The starting design is a helical minibinder of 67 residues, set against a pyridoxamine 5'-phosphate oxidase family protein. All structures and binding effects described here are computed, and it would take experiments to confirm them.

Target sequence: MTGSPTAPTAGPRPRAVRRGDTEHRLAHDADVWVASASADGVPYLVPLSFDWDGETLLMATPGASPTGRNLAATRTTRLGLGPTRDVSMIEGAVEVLPVDALPAERADRFAARAGFDPRVSPTSYLWFRVTPVRVQAWREADELTGRELMRDGRWLG

Starting binder sequence: QKSVEELIEEYAKSFIKRYPGVDKEELKEFLREAVKKSGAEKYAKYKEKFFRALYKFAMEFLKRIEQ

Backbone model:
């Protein structure tokens, strides 16, 4: 797709193109919408900064925050990446790590990308490392069929 | 409701745990001036936003003393 507001309409993007677009956002976007829920099912949704290393999204938020408490309890999340009309939806398994548990270079990469360093904050942060298990991406309704890009942690194309 | 000075102290104490070669009082003085110059005290009621501003200033301080 040429990207012009008046560009000709192409048909639905092939899975490989959608994967490339999703990976581009993972590498370049600053924030992702993070959905979580309490044990009682009360939903919560906030944006968090993240860093993508090619396999996982690394995020940090205070352990005592609603998102922090929810993710620590459920160990699962759904992430909304990109605009609502050009979205990648990521379901992921969540690993919770103490702030000092990561190798220094991984934490340094997050700090450079996010513009803050949980290790130096007086706030009691935790790391939340998200491994995608299912990924779906679509723009218009003609992309709803075939929107699944990853199943069981494996890219389908 | 912590004051700007209390937040700077709290932040500087945490920062030097990771950067133990940094003098806390010199860092605090740099942070006070940077906050004043930037107007970042307006974020003090939003503690996490204020700490993110302090991080940026602290990294600038670190670069200066490493030259």
């Amino acid at each position: 797709m040429t990207g012009s507001p008046t560009a000709p309409t192409a048909g639905p993007r092939p899975r490989a193109v959608r994967r490339g677009d999703t990976e581009h956002r993972l590498a370049h976007d600053a924030d992702v919408w993070v959905a979580s829920a309490s044990a009682d099912g009360v939903p919560y949704l906030v944006p968090l900064s993240f860093d993508w290393d090619g396999e996982t999204l690394l995020m940090a938020t205070p352990g005592a925050s609603p998102t922090g408490r929810n993710l620590a309890a459920t160990r699962t999340t759904r992430l909304g990446l990109g605009p609502t009309r050009d979205v990648s939806m990521i379901e992921g398994a969540v690993e919770v790590l103490p702030v000092d548990a990561l190798p220094a270079e991984r934490a340094d990469r997050f700090a450079a990308r996010a513009g803050f360093d949980p290790r130096v904050s007086p706030t009691s942060y935790l790391w939340f490392r998200v491994t995608p298990v299912r990924v779906q991406a679509w723009r218009e309704a003609d992309e709803l069929t075939g929107r699944e890009l990853m199943r069981d942690g494996r890219w389908l194309g | 409701q912590k004051s700007v000075e209390e937040l700077i102290e709290e932040y500087a104490k945490s920062f030097i745990k990771r950067y133990p070669g940094v003098d806390k009082e010199e860092l605090k003085e740099f942070l006070r001036e940077a906050v004043k110059k930037s107007g970042a005290e307006k974020y003090a009621k939003y503690k996490e936003k204020f700490f993110r501003a302090l991080y940026k200033f602290a990294m600038e301080f670190l670069k200066r003393i490493e030259q």

The binder rests its first and fourth helices on a stretch of the target rich in loops. From the first helix, Glu10, Tyr11 and Ser14 gather around target Pro122, and Ser14 hydrogen-bonds to the backbone of target Val120 and Ser121. Binder Phe15, Arg18 and the loop residue Tyr19 lie against target Val120. Arg18 also forms a salt bridge with target Asp108, while touching the like-charged target Arg119.

From the fourth helix, Glu48 hydrogen-bonds to target Thr123 and Tyr125, Phe51 meets target Pro122, and Arg52 leans on target Phe116. Binder Tyr55 spreads across target Gly115, Phe116, Asp117 and Val120.

Each step mutates the binder and compares it with the incumbent, the best design so far.

## Step 1: positions 10, 52 and 55

Should we worry about changing glutamate 10 to leucine, arginine 52 to methionine and tyrosine 55 to lysine? Yes, binding is predicted to worsen greatly. The variant finds no reliable placement on the target. Lysine puts a flexible, charged chain where a broad ring covered target Gly115 to Asp117, a plausible cost, though any of the mutations could contribute.

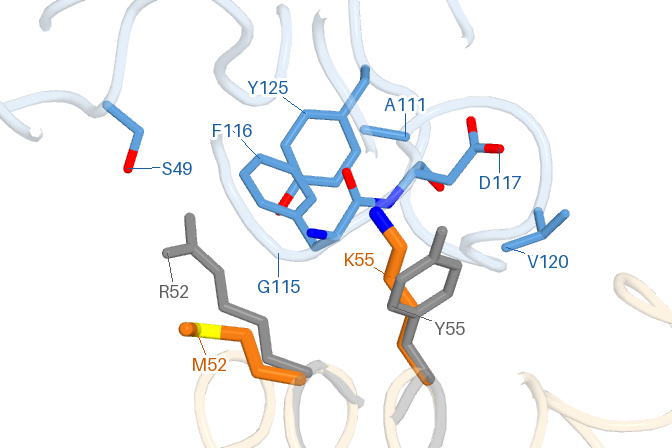
Tyrosine 55 to lysine and arginine 52 to methionine, overlaid on the earlier pose near target Phe116 and Val120, with old side chains gray, new ones orange and target residues blue. Throughout, dashed lines are the polar contacts of just the one model drawn; the text goes by what most predictions agree on, which may be fewer bonds.

## Step 2: positions 14, 51 and 52

Would a variant with serine 14 to tyrosine, phenylalanine 51 to valine and arginine 52 to methionine be preferred over the incumbent? No, the incumbent is predicted to bind far better. The variant's position is uncertain. Tyrosine may be too bulky for the spot where serine reaches the target backbone, and valine offers target Pro122 less surface than a ring does.

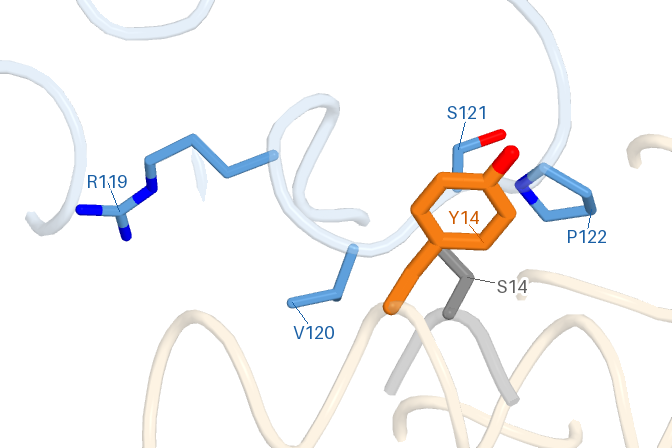
Serine 14 to tyrosine, beside target Val120, Ser121 and Pro122.

## Step 3: position 52

Does arginine 52 to lysine make a tighter or a looser binder? Looser, by the prediction, and no dependable pose emerges. Lysine keeps the charge but lacks the flat guanidinium group that can lie against an aromatic ring such as target Phe116. That may matter in this version of the binder.

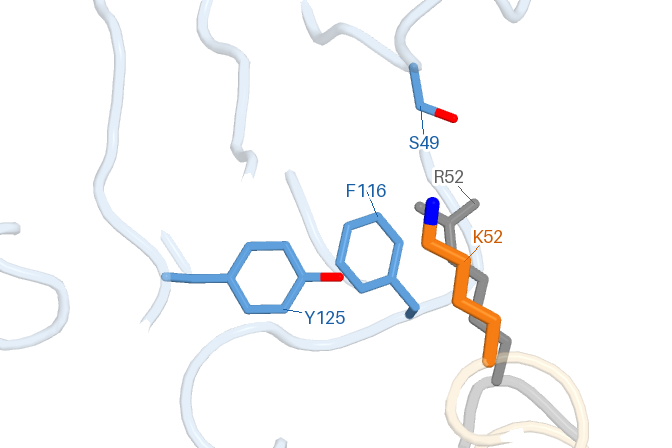
Arginine 52 to lysine, near target Phe116 and Tyr125.

## Step 4: positions 19 and 51

Do tyrosine 19 to arginine and phenylalanine 51 to leucine raise binding? They don't; they lower predicted binding sharply. The rings that met target Val120 and Pro122 are gone, and the model cannot settle on a complex. Proline often nestles well against aromatic faces, so leucine may be a poor substitute, but the new charge at 19 could also be responsible.

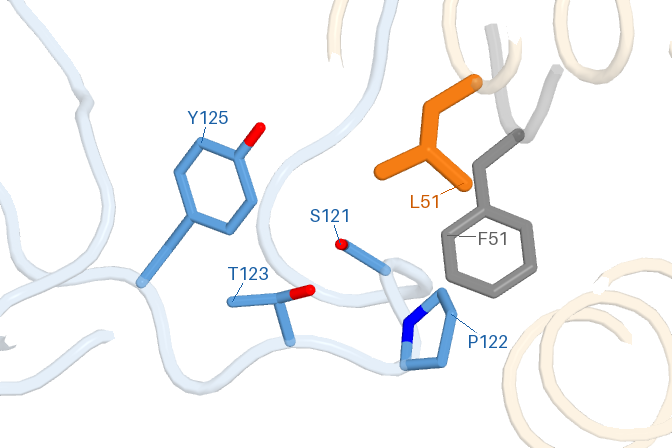
Phenylalanine 51 to leucine, near target Pro122 and Tyr125.

## Step 5: positions 14 and 55

In what direction, if any, would serine 14 to leucine and tyrosine 55 to phenylalanine move binding? Far downward, the model predicts, with no trustworthy pose. Each mutation removes a hydroxyl. Leucine's side chain cannot replace serine's hydrogen bonds to the backbone of target Val120 and Ser121, which makes it a reasonable suspect.

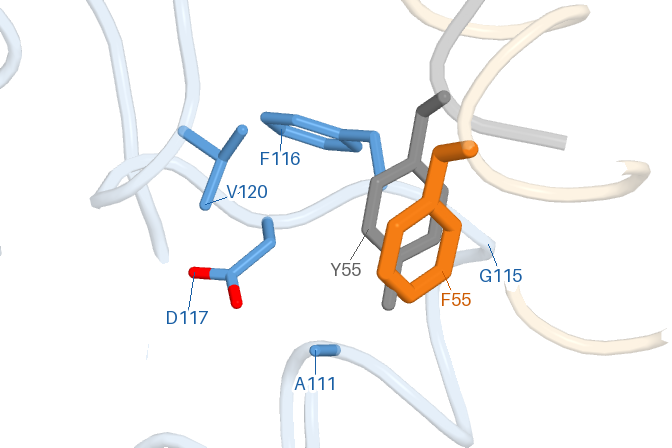
Tyrosine 55 to phenylalanine, with target Phe116, Asp117 and Val120.

## Step 6: position 48

Is there any benefit from glutamate 48 to aspartate? Neither benefit nor harm is predicted, so the incumbent stays. The shorter acid still touches and hydrogen-bonds to target Thr123 but no longer reaches target Tyr125. The link to that tyrosine therefore seems dispensable.

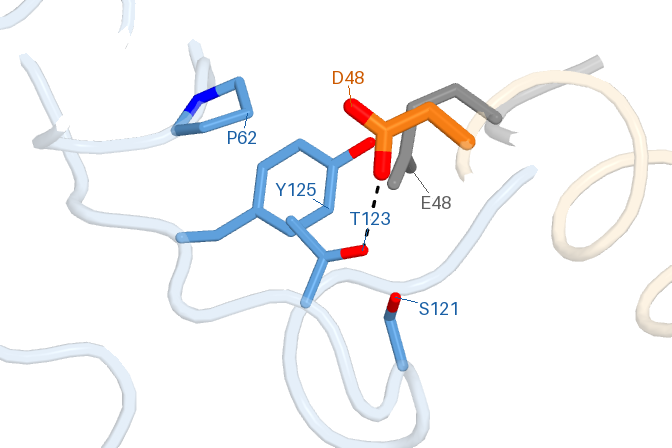
Glutamate 48 to aspartate, beside target Thr123 and Tyr125.

## Step 7: positions 10 and 18

Might glutamate 10 to leucine with arginine 18 to lysine wreck binding? Yes, a large loss is predicted, and the binder has no clear seat. Leucine removes an acid beside target Pro122, while lysine keeps a positive charge near target Arg119 and may pack differently on target Val120. Their effects cannot be separated.

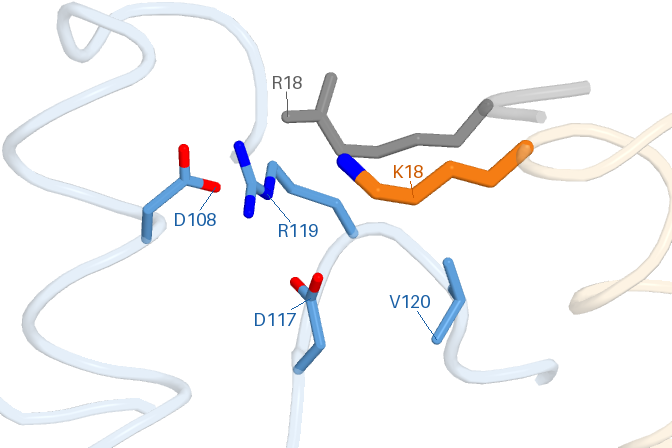
Arginine 18 to lysine, near target Asp108, Arg119 and Val120.

## Step 8: positions 10, 48 and 55

Is a variant carrying glutamate 10 to aspartate, glutamate 48 to proline and tyrosine 55 to phenylalanine preferable to the incumbent? No, the prediction strongly favors the incumbent. No convincing complex forms. Proline cannot supply glutamate's hydrogen bonds to target Thr123 and Tyr125 and may disturb the fourth helix, although the lost hydroxyl at 55 could also count.

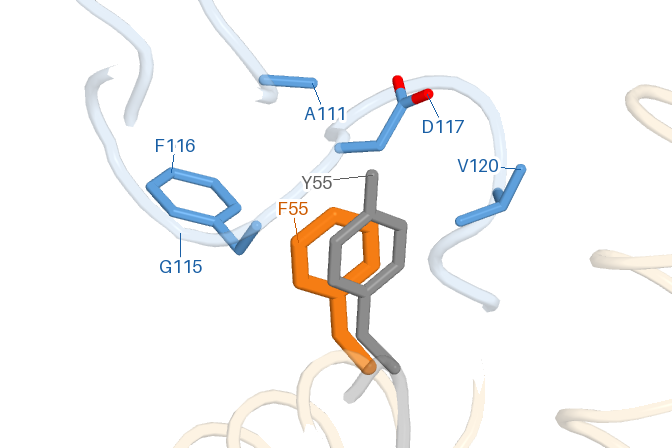
Tyrosine 55 to phenylalanine, near target Gly115, Phe116 and Asp117.

## Step 9: position 18

Is the binder tighter or looser with arginine 18 changed to isoleucine? It is predicted to be looser, and its pose is unresolved. Isoleucine removes the repulsion with target Arg119 but also the salt bridge to target Asp108. A short, branched hydrocarbon may be a poor match for this charged edge of the site.

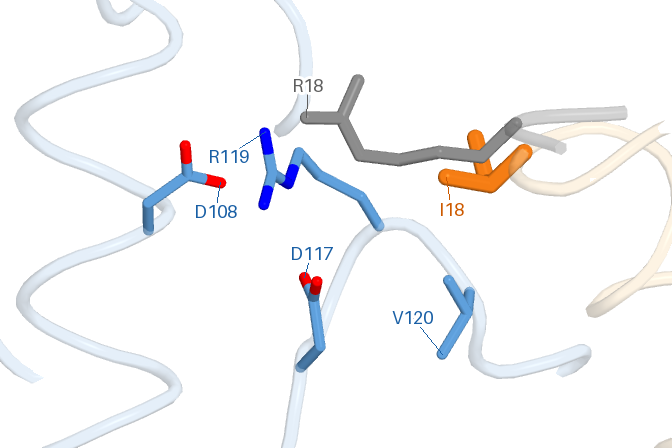
Arginine 18 to isoleucine, near target Asp108 and Arg119.

## Step 10: position 10

Does glutamate 10 to aspartate raise binding? It does in the prediction, and this variant becomes the incumbent. Aspartate touches target Pro122 just as glutamate did, so its contacts leave the gain unexplained. The same mutation was part of step 8, which shows how a helpful change can be hidden by its companions.

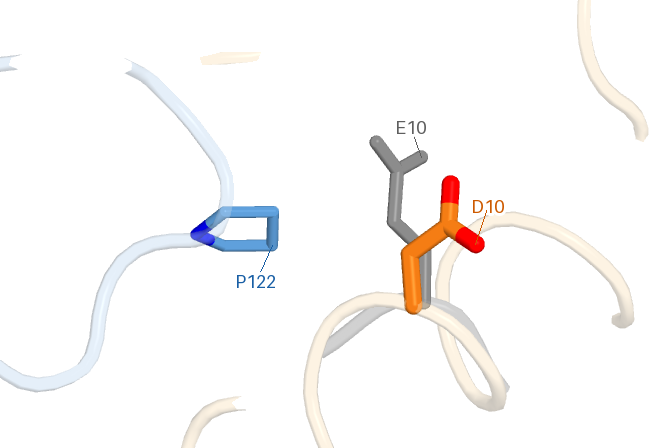
Glutamate 10 to aspartate, beside target Pro122.

## Step 11: positions 18 and 52

Which way, if any, do arginine 18 to histidine and arginine 52 to lysine move binding? Upward, as modelled, and both join Asp10 in the incumbent. His18 gives up the salt bridge to target Asp108 but still lies on target Arg119 and Val120. Being mostly neutral, it probably eases the repulsion while keeping a flat, polar surface that isoleucine lacks.

Lys52 maintains the contact with target Phe116, and binder Tyr11 loses a contact with target Val120. Lysine alone hurt predicted binding in step 3, so either histidine outweighs it or its effect depends on the rest of the binder.

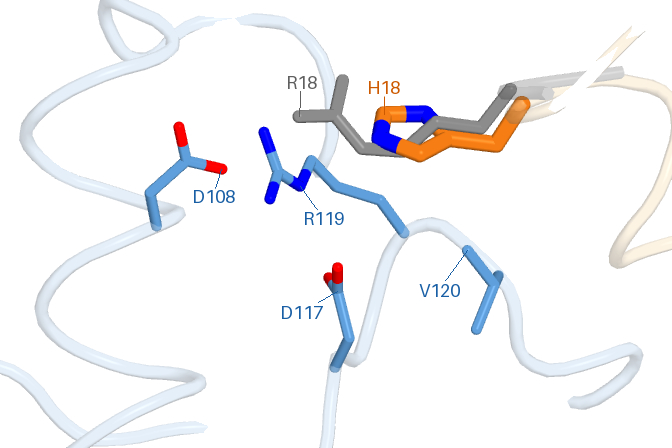
Arginine 18 to histidine, with target Asp108, Arg119 and Val120.

## Step 12: positions 11 and 52

Is anything gained from tyrosine 11 to glutamate and lysine 52 to histidine? Nothing; the pair is predicted to be a serious liability, leaving no reliable pose. Glutamate replaces a ring against the nonpolar target Pro122 with a charge, and histidine has less reach than lysine toward target Phe116. Either could weaken the fit.

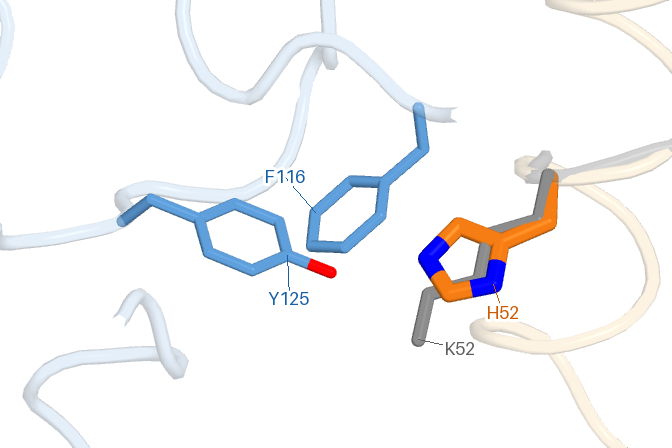
Lysine 52 to histidine, overlaid on the earlier pose near target Phe116 and Tyr125.

## Step 13: positions 10, 16 and 36

Is there cause for concern in aspartate 10 to glutamate, isoleucine 16 to valine and lysine 36 to glutamate? No, predicted binding stays about the same, and the incumbent is kept. Glu10 touches target Pro122, positions 16 and 36 make no lasting target contact, and binder Ser14 loses its hydrogen bond to target Ser121. Aspartate's earlier advantage may depend on context, or the other mutations may offset its removal.

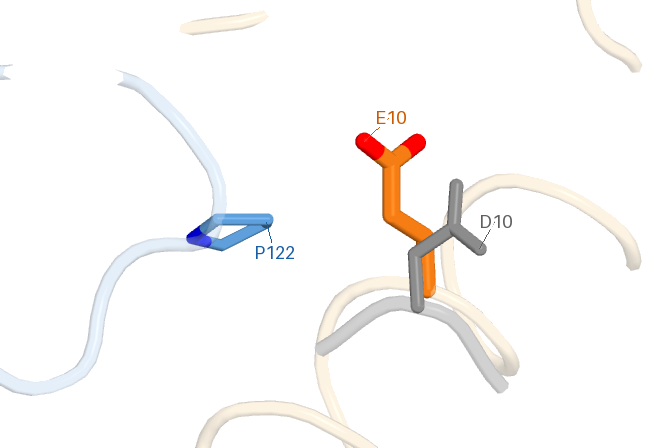
Aspartate 10 to glutamate, beside target Pro122.

## Step 14: positions 16, 31 and 45

Would isoleucine 16 to valine, leucine 31 to methionine and lysine 45 to glutamate be preferred over the incumbent? Yes, the variant is predicted to bind better, and all three are carried forward. None touches the target consistently, before or after, so contacts do not explain the result. The binder's internal packing or overall charge may be involved.

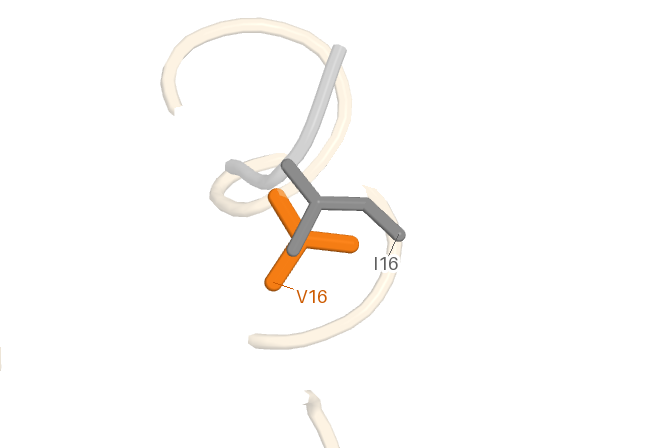
Isoleucine 16 to valine, with no target residue close enough to draw.

## Step 15: positions 15 and 55

With phenylalanine 15 to leucine and tyrosine 55 to phenylalanine, is the binder tighter or looser? Much looser, by the model's estimate. Phe55 keeps tyrosine's contacts, whereas Leu15 only grazes target Val120. Binder His18 trades its packing against target Arg119 for a hydrogen bond to that residue's backbone. Poorer coverage of Val120 is a likely cause, though every variant carrying Phe55 has also fared badly.

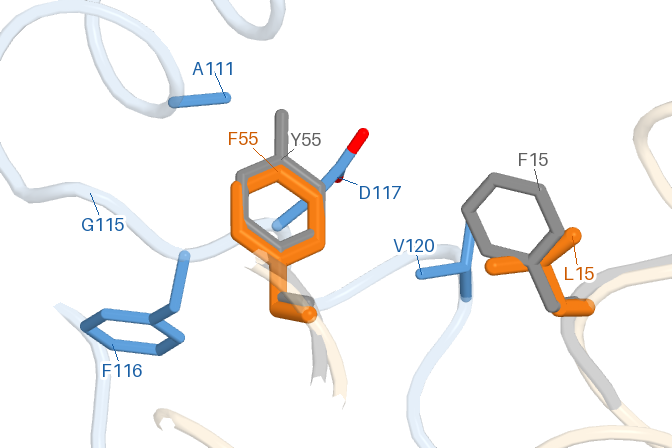
Phenylalanine 15 to leucine and tyrosine 55 to phenylalanine, around target Phe116 and Val120.

## Step 16: position 55

Does tyrosine 55 to tryptophan raise binding? It doesn't; predicted binding is essentially flat, and tyrosine stays. Tryptophan covers the same target residues, Gly115, Phe116, Asp117 and Val120, and binder His18 gains a hydrogen bond to the backbone of target Arg119. The patch apparently accepts a larger ring without rewarding it.

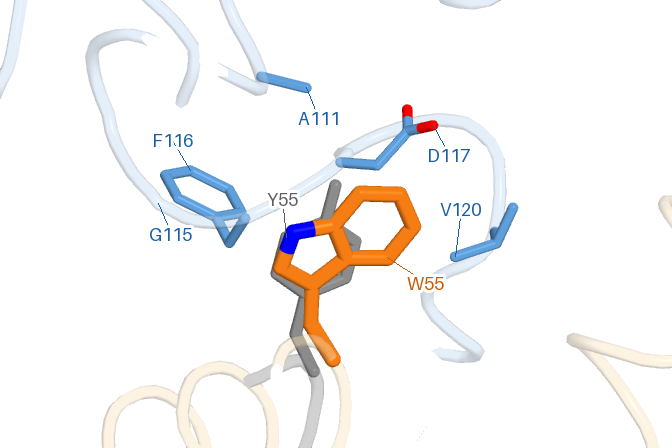
Tyrosine 55 to tryptophan, with target Gly115, Phe116, Asp117 and Val120.

## Step 17: positions 48 and 51

Where, if anywhere, do glutamate 48 to phenylalanine and phenylalanine 51 to tyrosine take binding? Upward, the model predicts, and both enter the incumbent. Phe48 abandons the hydrogen bonds to target Thr123 and Tyr125 and settles against target Phe116, while Tyr51 keeps a ring on target Pro122.

Binder Lys52 leaves Phe116 to rest on target Gly115 and hydrogen-bond to the backbone of target Ala114. Aromatic packing plus this new bond plausibly outweighs the lost polar contacts, though neither mutation is tested alone.

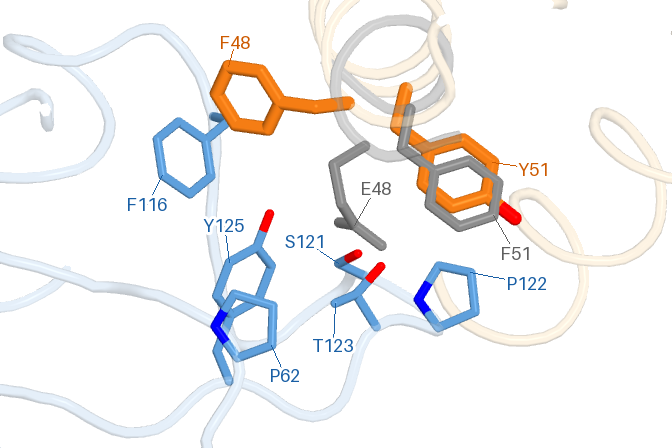
Glutamate 48 to phenylalanine and phenylalanine 51 to tyrosine, near target Phe116, Pro122, Thr123 and Tyr125.

## Step 18: positions 19 and 52

Do tyrosine 19 to phenylalanine and lysine 52 to leucine bring any benefit? None; predicted binding falls steeply, and the pose becomes uncertain. Tyr19 only brushes target Val120 in the incumbent, whereas Lys52 makes a hydrogen bond to target Ala114 that leucine's side chain cannot. That points toward position 52 without proving it.

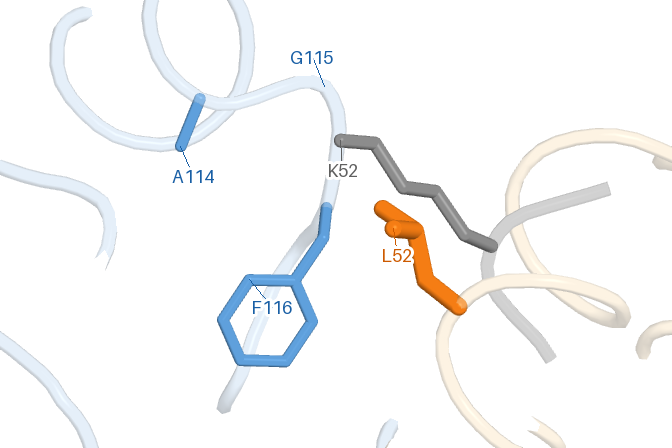
Lysine 52 to leucine, near target Ala114, Gly115 and Phe116.

## The resulting design

The best design comes from step 17 and carries Asp10, Val16, His18, Met31, Glu45, Phe48, Tyr51 and Lys52. It is predicted to bind far better than the start, and its interface is modelled with confidence.

Final binder sequence: QKSVEELIEDYAKSFVKHYPGVDKEELKEFMREAVKKSGAEKYAEYKFKFYKALYKFAMEFLKRIEQ

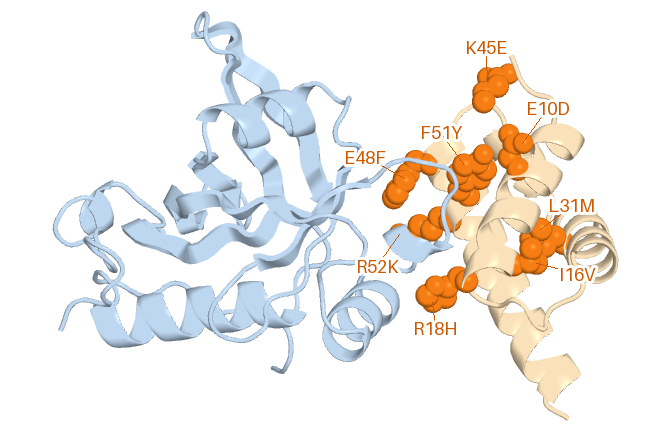
The whole final complex, with the target pale blue, the binder pale orange and side chains that differ from the start as orange spheres.

## What this target wants

The predictions favor aromatic side chains around the target's nonpolar features: binder Tyr11 and Tyr51 on Pro122, Phe15 on Val120, and Phe48 on Phe116. At binder position 55, tyrosine or tryptophan spans the target's Gly115 to Asp117 and Val120.

They also favor polar groups that reach the target backbone, namely a small serine at 14 for Val120 and Ser121 and, with Phe48 and Tyr51 present, lysine at 52 for Ala114. Histidine at 18, introduced with that lysine, suits the edge by target Arg119, and aspartate at 10 helps in the starting background. The contacts with target Asp108, Thr123 and Tyr125 appear expendable.

The models argue against isoleucine at 18. They also caution against bulk at 14, nonaromatic residues at 11, 15, 51 or 55, phenylalanine at 55, proline at 48, leucine at 10, and methionine, leucine or histidine at 52. These warnings are less certain, because each of those mutations appears only in combination with others.